# Reading side-chain swaps at a nanobody interface

The starting design was a nanobody (VHH) directed at a TonB-dependent receptor plug domain-containing protein from Flavobacterium. All structures and binding effects here are model predictions, and experiments might show something different.

Target sequence: MRTIIIAIISLLSFSMHSQNRYELQDQGKDKFYLSDFITQMADRKIIKTEPIIVIDGKPYRFQDLEKEKLPLYKNQIEKITLLDREKGIAIYGNFAEGGVVIVTTNKKENSGSHE

Starting nanobody: QVQLQESGGGLVQPGGSLRLSCAASGFNLNVYLMIWVRQAPGEGREWVSGILGYSSITDYADSVKGRFTIARDNVKNTLYLLMDSLKSDDTAVYYCAKLDNKGTGGFYDGFASWGQGTQVTVSS

Predicted starting complex, target first:
């Protein structure tokens, strides 16, 4: 019985470890920029570990990011604003049970546009 | 330009029904979190219901759960609030809002673009 339980725990741990939510589209360590920030803010009790992300008003739930990266590069991030659970629920309803991470991007024109 | 225009309010008896509409232009409803908020005379704003963009997942305040239904029509780009079993406590101006995180205004108003509202009055 204990051997089976240990194997189940190991499989669950591996599965959770391999699911890197809140990843950006960047390569290398930059893809973890937002997830690392969220972890730090959750450690400080400002938000929980599963906030809703709002990029220029477009919402992304933790549940929606299980298999998909955020459509965001690190260099697009102009500003990050946090709402704790209480303030987030007042604006976003129960979608904000884990708090809200609001990302404002620098809206750069098409790279082919030069002045 | 973002525009939201509510309609469908009116005077109704307790137990009655209304359908509010919010016609949206300048953006696609299905991308954003869209909400209904109400404000009764002399009171603060009350969050009523929301529908999450691409997933169509909905949420309701406890005070309206089971009586109100939020819906949208992506072809008409219109948000709806179907209100059944209306009570006098539901009397308010109802606003639809796009949560677009503008960040330029006051605390709550800086997170949303609002319509002008539609009056719902429930009285015998």
């Amino acid at each position: 019985m204990r051997t089976i339980i240990i194997a189940i725990i190991s499989l669950l741990s591996f599965s959770m470890h391999s699911q890197n939510r809140y990843e950006l589209q960047d390569q290398g360590k930059d893809k973890f920029y937002l997830s690392d920030f969220i972890t730090q803010m959750a450690d400080r009790k400002i938000i929980k570990t599963e906030p809703i992300i709002v990029i220029d008003g477009k919402p992304y739930r933790f549940q929606d990011l299980e298999k998909e990266k955020l459509p965001l590069y690190k260099n697009q991030i102009e500003k990050i604003t946090l709402l704790d659970r209480e303030k987030g629920i007042a604006i976003y309803g129960n979608f904000a049970e884990g708090g809200v991470v609001i990302v404002t991007t620098n809206k750069k024109e098409n790279s082919g546009s030069h002045e | 330009q973002v525009q939201l225009q509510e309609s469908g309010g009116g005077l109704v008896q307790p137990g009655g029904s209304l359908r509010l509409s919010c016609a949206a232009s300048g953006f696609n409803l299905n991308v954003y979190l869209m909400i209904w908020v109400r404000q009764a005379p002399g009171e603060g704003r009350e969050w009523v219901s929301g529908i999450l963009g691409y997933s169509s997942i909905t949420d309701y305040a406890d005070s309206v759960k089971g009586r109100f239904t939020i819906a949208r029509d992506n072809v008409k780009n219109t948000l709806y609030l179907l209100m059944d079993s209306l009570k006098s406590d539901d009397t308010a101006v109802y606003y639809c809002a796009k949560l677009d995180n503008k960040g330029t205004g006051g605390f709550y108003d800086g997170f949303a673009s609002w319509g002008q509202g539609t009056q719902v009055t429930v009285s015998s």

Residues are numbered sequentially along each chain, without an antibody numbering scheme.

The nanobody sat across a helical patch and neighbouring strands of the target. Binder L33, W47, L99, Y108 and F111 gathered around target I91 and Y92, with framework residue W47 hydrogen-bonding to the I91 backbone. In CDR2, binder L52 and I57 lay against target R61 and F95, while binder D59 hydrogen-bonded to target N94. In CDR1, binder V31 and Y32 met target K58.

Each trial made one or more swaps in the parent, meaning the best nanobody so far.

## 1. L33G/L99H/F107M

Binder L33 rested against target Y92 and F95, binder L99 against target I91 and Y92, and binder F107 against target K87. Predicted binding was sharply reduced by these swaps, and the variant could not be placed reliably on the target. Removing one leucine side chain and making another polar may have stripped the nonpolar cover from target Y92.

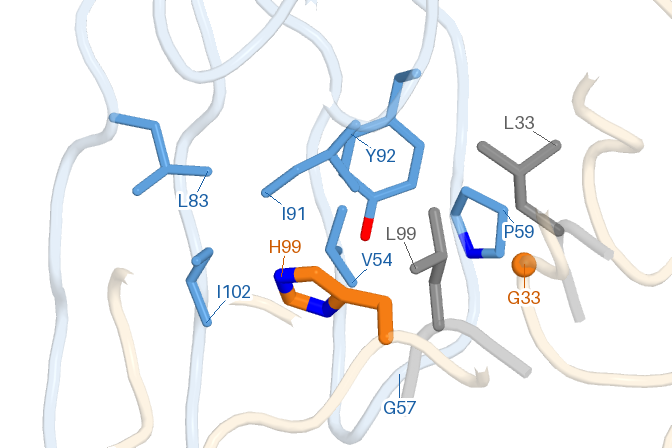
L99H and L33G near target I91, Y92 and I102, with old side chains in gray, new ones in orange and target residues in blue. The close-ups each come from a single predicted structure, whose polar contacts are dashed; the text goes by what most predictions agree on, which may be fewer bonds.

## 2. L33H/Y54F/F107N

Binder L33 and F107 were replaced again, along with Y54, a CDR2 residue with no consistent target contact. The combination was predicted to be strongly deleterious. No dependable binding pose emerged, perhaps because two hydrophobic contact residues had become polar at once.

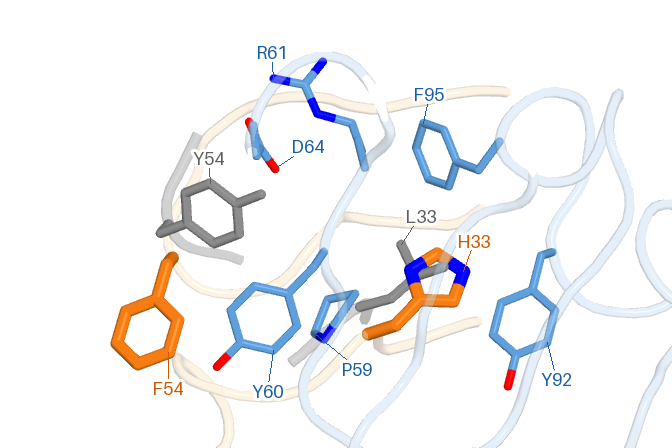
L33H and Y54F with target P59, Y60, R61, D64, Y92 and F95.

## 3. N101L

Binder N101, in CDR3, lay against target I102. With leucine there, predicted affinity fell steeply, and the complex had no well-defined arrangement. Leucine can look like a natural partner for isoleucine, but it lacks the hydrogen-bonding groups of asparagine. The amide may have been needed at the interface or for the shape of the loop.

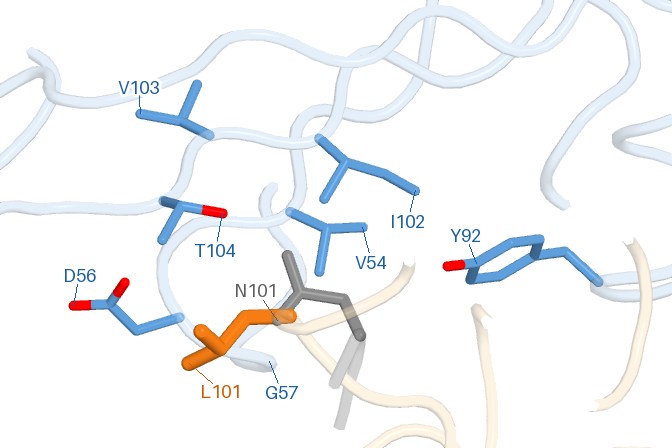
N101L among target V54, D56, Y92, I102 and T104.

## 4. I57D

Binder I57 touched target R61 and F95, placing a hydrocarbon side chain beside a positive charge. The swap to aspartate was predicted to be beneficial.

Binder D57 formed a salt bridge with target R61 and kept the contact with F95. Elsewhere, binder N101 gained a hydrogen bond to target Y92. Charge pairing was the likeliest reason for the gain, since a carboxylate can engage the charged end of arginine as isoleucine cannot. This variant became the parent.

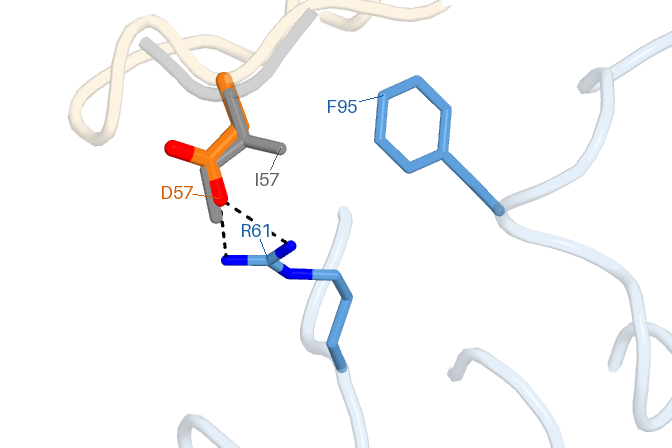
I57D beside target R61 and F95.

## 5. F27Y

Binder F27, in CDR1, had no regular partner on the target. Predicted binding was essentially unchanged when tyrosine replaced it, and the swap was not kept. The new ring also found no lasting contact. The hydrogen bond from binder N101 to target Y92 disappeared, suggesting that this particular bond contributed little.

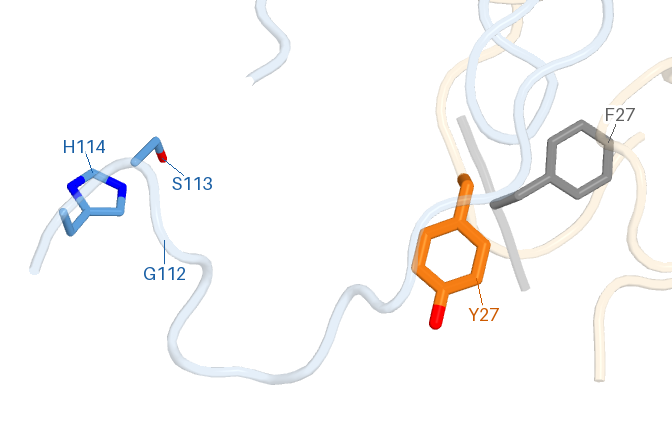
F27Y with target G112, S113 and H114.

## 6. L33H/D57I/Y108L

In the parent, binder L33 met target Y92 and F95, binder D57 paired with target R61, and binder Y108 lay on target A90 and I91. The variant was expected to be a much weaker binder. Its position on the target was uncertain. Loss of the negative charge, a polar ring at position 33 and a smaller side chain at 108 could each have contributed.

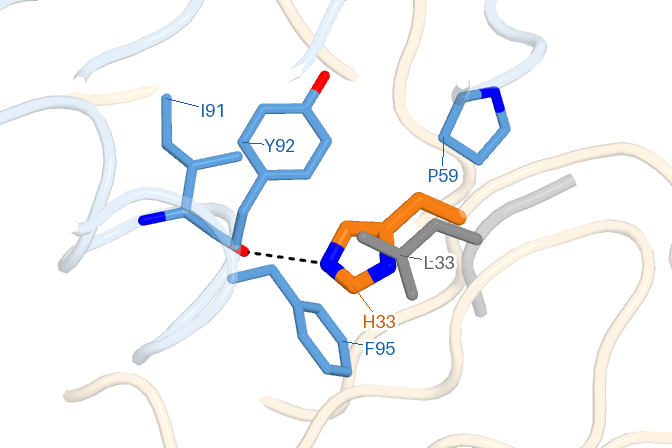
L33H near target P59, I91, Y92 and F95.

## 7. L33Y/I35V/D57F

Aromatic rings replaced binder L33, beside target Y92 and F95, and binder D57, the partner of target R61. Binder I35, which only grazed target I91, was shortened to valine. Predicted affinity dropped far below the parent's, with no trustworthy pose to inspect. Phenylalanine could not have maintained the salt bridge, and the added rings may have crowded target F95.

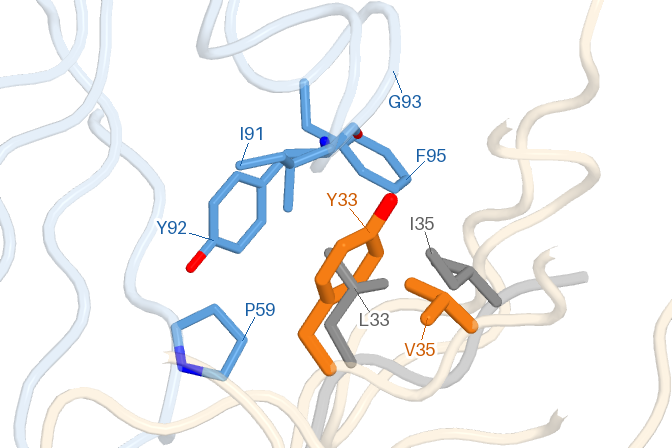
L33Y and I35V with target I91, Y92, G93 and F95.

## 8. L33H

Here only binder L33 changed, at its site against target Y92 and F95. Histidine was predicted to be highly deleterious, leaving no convincing pose. This swap alone was therefore enough to cause a loss like those in trials 2 and 6, although that did not make its companions harmless. The target's aromatic pair probably suited an aliphatic side chain better than a flat, polar ring.

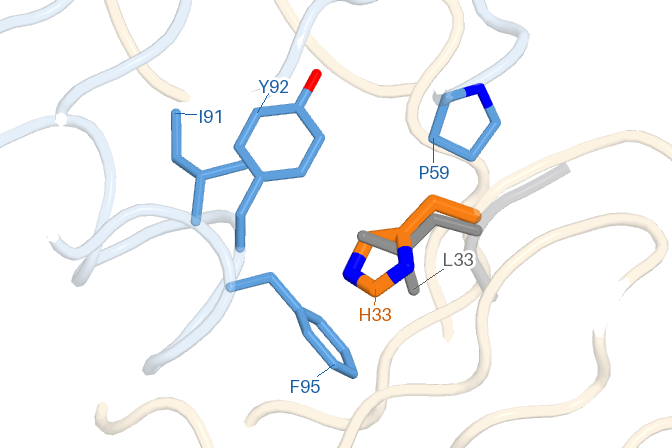
L33H beside target Y92 and F95, with P59 and I91 also drawn.

## 9. F111I

Binder F111, in CDR3, spanned a hydrophobic patch formed by target L83, I91 and I102. Isoleucine reduced predicted binding. It reached only target I91, and the hydrogen bond between binder N101 and target Y92 was also lost. Hydrophobicity alone seemed insufficient here, as covering the patch apparently took the reach of a ring.

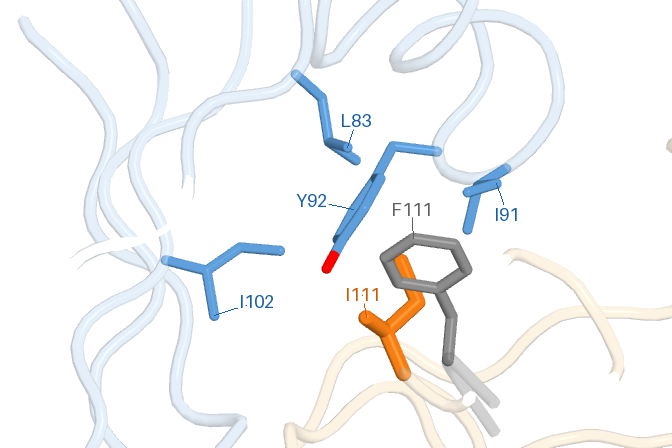
F111I with target L83, I91, Y92 and I102.

## 10. L52P/L99F/F107M

Binder L52 contacted target P59, R61 and F95, and binder L99 contacted target I91 and Y92. In this parent, binder F107 just brushed target K87. Together, the swaps greatly reduced predicted binding, and no reliable complex was obtained. Proline may have distorted CDR2, or phenylalanine may have overfilled the space at position 99, but the effects could not be separated.

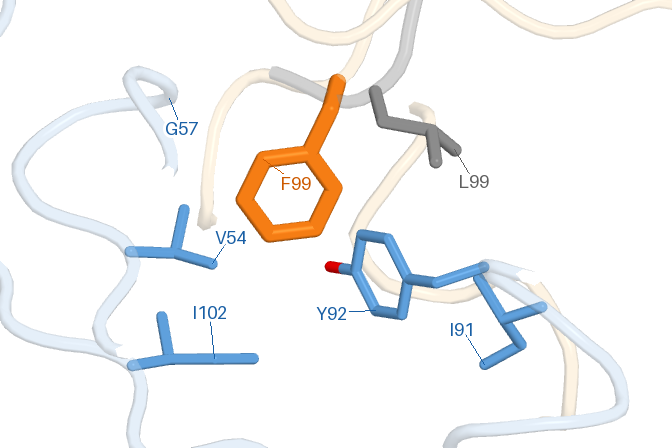
L99F among target V54, G57, I91, Y92 and I102.

## 11. F27S/L33Y/D57M

Binder F27 lacked a stable contact, binder L33 sat on target Y92 and F95, and binder D57 held the salt bridge to target R61. This set of swaps was predicted to be strongly deleterious.

Binder Y33 kept both aromatic neighbours and hydrogen-bonded to the target Y92 backbone. Binder M57 lay against target R61 and F95 without pairing charges, and binder N101 switched its hydrogen bond from target Y92 to T104. The missing salt bridge was one plausible cost, and serine at 27 may have loosened CDR1. A new hydrogen bond was no guarantee of a better design.

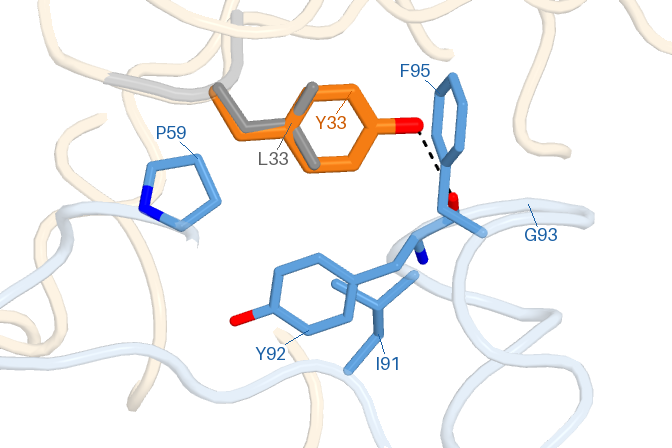
L33Y with target P59, I91, Y92, G93 and F95.

## 12. N28T/G53S/D57I

Neither binder N28 nor G53 consistently touched the target, whereas binder D57 engaged target R61 and F95. Predicted affinity fell with these swaps. Binder S53 made only glancing contact with target P59, as did the restored I57 with target R61 and F95. Giving up the salt bridge was the simplest explanation, in line with trial 4, though the other swaps may have played a part.

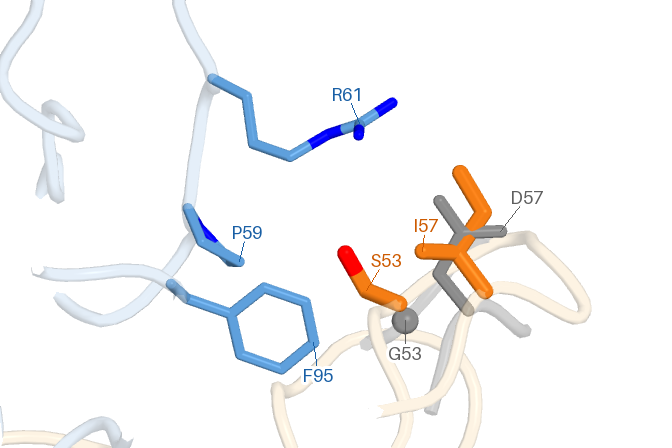
D57I and G53S near target P59, R61 and F95.

## 13. L33H/G53R/F111I

Binder L33 lay on target Y92 and F95, binder F111 covered target L83, I91 and I102, and binder G53 had no persistent contact. The result was expected to be a far weaker binder, and its placement was unresolved. L33H and F111I had each lowered predicted binding alone, and arginine at 53 did not rescue them.

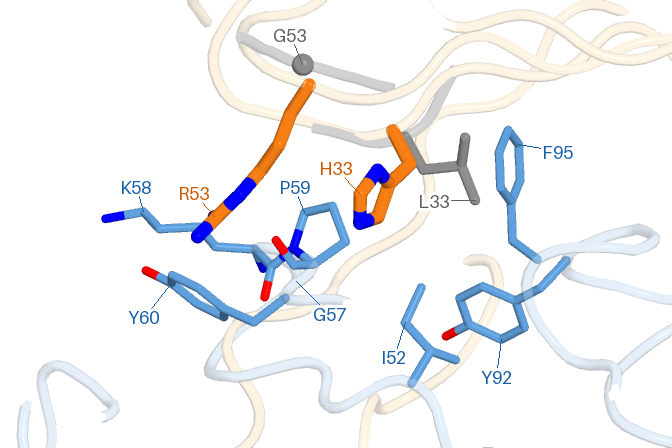
L33H and G53R overlaid on the parent's pose, near target K58, P59, Y60, Y92 and F95.

## 14. N28S/S55Y/F111Y

Binder N28 had no settled target contact, binder S55 skimmed target R61, and binder F111 rested on target L83, I91 and I102. Predicted binding was improved.

Binder Y55 reached across target Y60, R61 and D64. Binder Y111 preserved the old ring's contacts and added target K87, while binder S28 remained unengaged. Binder L52 also picked up a contact with target I52. The tyrosines probably helped by broadening the interface, although no swap could be credited individually. All three joined I57D in the new parent.

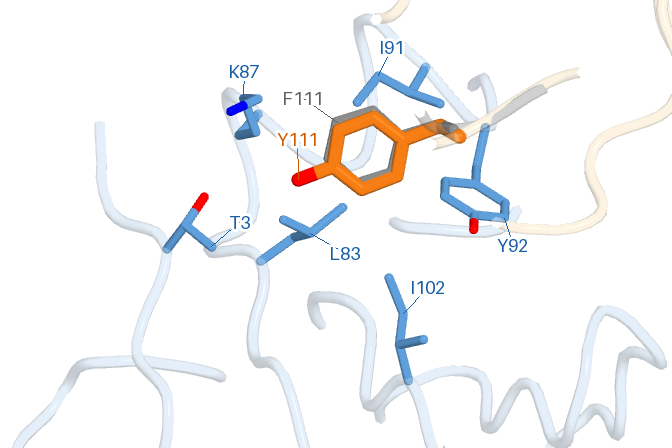
F111Y with target L83, K87, I91, Y92 and I102.

## 15. Y55Q/D59T/L99V

Binder Y55 covered target Y60, R61 and D64. Binder D59 hydrogen-bonded to both the backbone and side chain of target N94, and binder L99 met target I91 and Y92. Predicted affinity fell sharply when they were replaced.

Binder Q55 held no lasting contact, and T59 kept the side-chain bond to target N94 but lost the backbone bond. Binder V99 retained the leucine's partners, while binder L52 lost touch with target I52. The visible losses thus lay in CDR2, though a cost from the shorter valine could not be excluded.

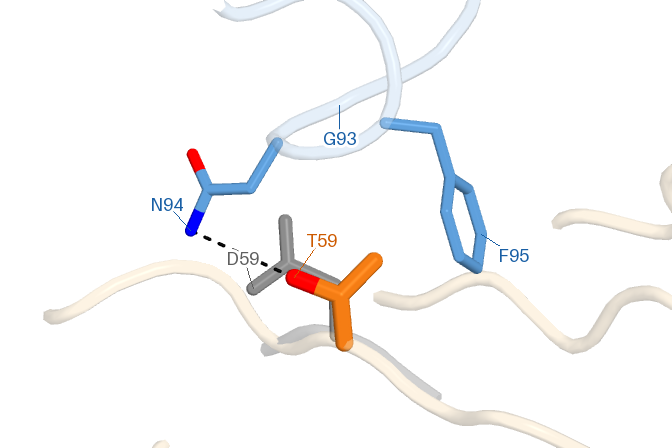
D59T beside target G93, N94 and F95.

## 16. I35S

Binder I35 made only marginal contact with target I91. Serine at this position was predicted to be severely deleterious.

Binder S35 hydrogen-bonded to the target I91 backbone, but the nanobody shifted. New contacts appeared, including a backbone hydrogen bond from binder Y111 to target Y92, while binder Y55 lost target Y60 and R61 and binder L52 lost target I52. Isoleucine may have supported the binding surface from within, a role that its slight target contact would not reveal.

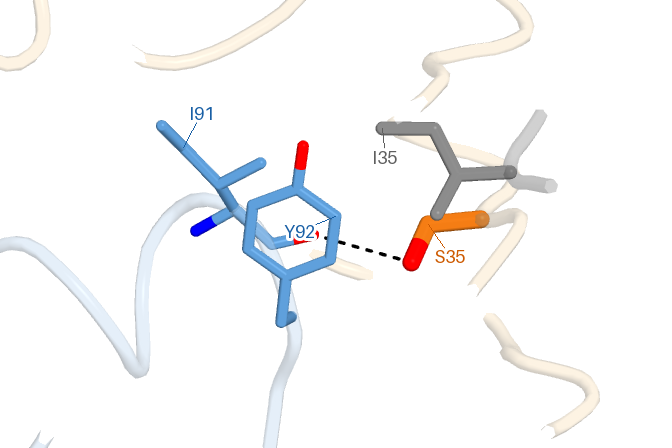
I35S with target I91 and Y92.

## 17. L33H/Y55G/D57K

Binder L33 touched target Y92 and F95, while binder Y55 and D57 both engaged target R61. The variant was expected to bind much more weakly, and it had no credible pose. Beyond the cost already seen for L33H, glycine removed the ring at 55, and lysine probably set a repelling charge beside target R61.

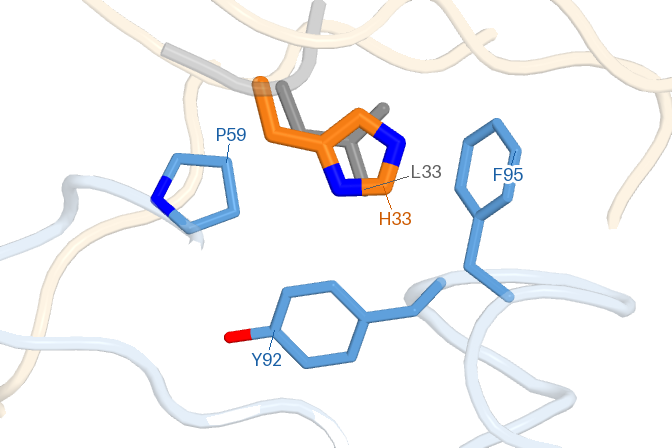
L33H near target P59, Y92 and F95.

## The resulting design

The best design was the trial 14 variant, carrying N28S/S55Y/I57D/F111Y relative to the start. It was expected to be a stronger binder than the starting nanobody, and its interface was modelled with confidence.

Final nanobody: QVQLQESGGGLVQPGGSLRLSCAASGFSLNVYLMIWVRQAPGEGREWVSGILGYYSDTDYADSVKGRFTIARDNVKNTLYLLMDSLKSDDTAVYYCAKLDNKGTGGFYDGYASWGQGTQVTVSS

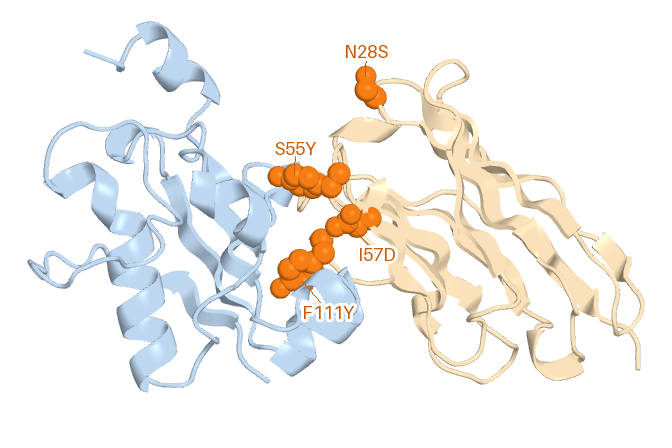
The whole final complex, with the target in pale blue, the binder in pale orange and the side chains changed by N28S/S55Y/I57D/F111Y as orange spheres.

## What this target wants from a binder

The predictions favored a hydrophobic centre over target I91, Y92 and F95, built from binder L33, W47, L52, L99 and Y108. The evidence was clearest for L33, since the others changed only in combinations or, for W47, not at all. At binder position 111, an aromatic ring able to span target L83, I91 and I102 was preferred over isoleucine.

Around that centre, the predictions favored aspartate at binder position 57 to pair with target R61. Tyrosine at 55, lying over target Y60, R61 and D64, and aspartate at 59, bonding to target N94, also appeared useful, though only combined swaps tested them.

The changes to avoid were histidine at binder position 33, loss of the negative charge at 57, serine in place of I35 and leucine in place of N101. Designs with glycine or tyrosine at 33 also fared poorly. Extra hydrogen bonds did not improve predicted binding when they came with a shifted pose or a lost salt bridge.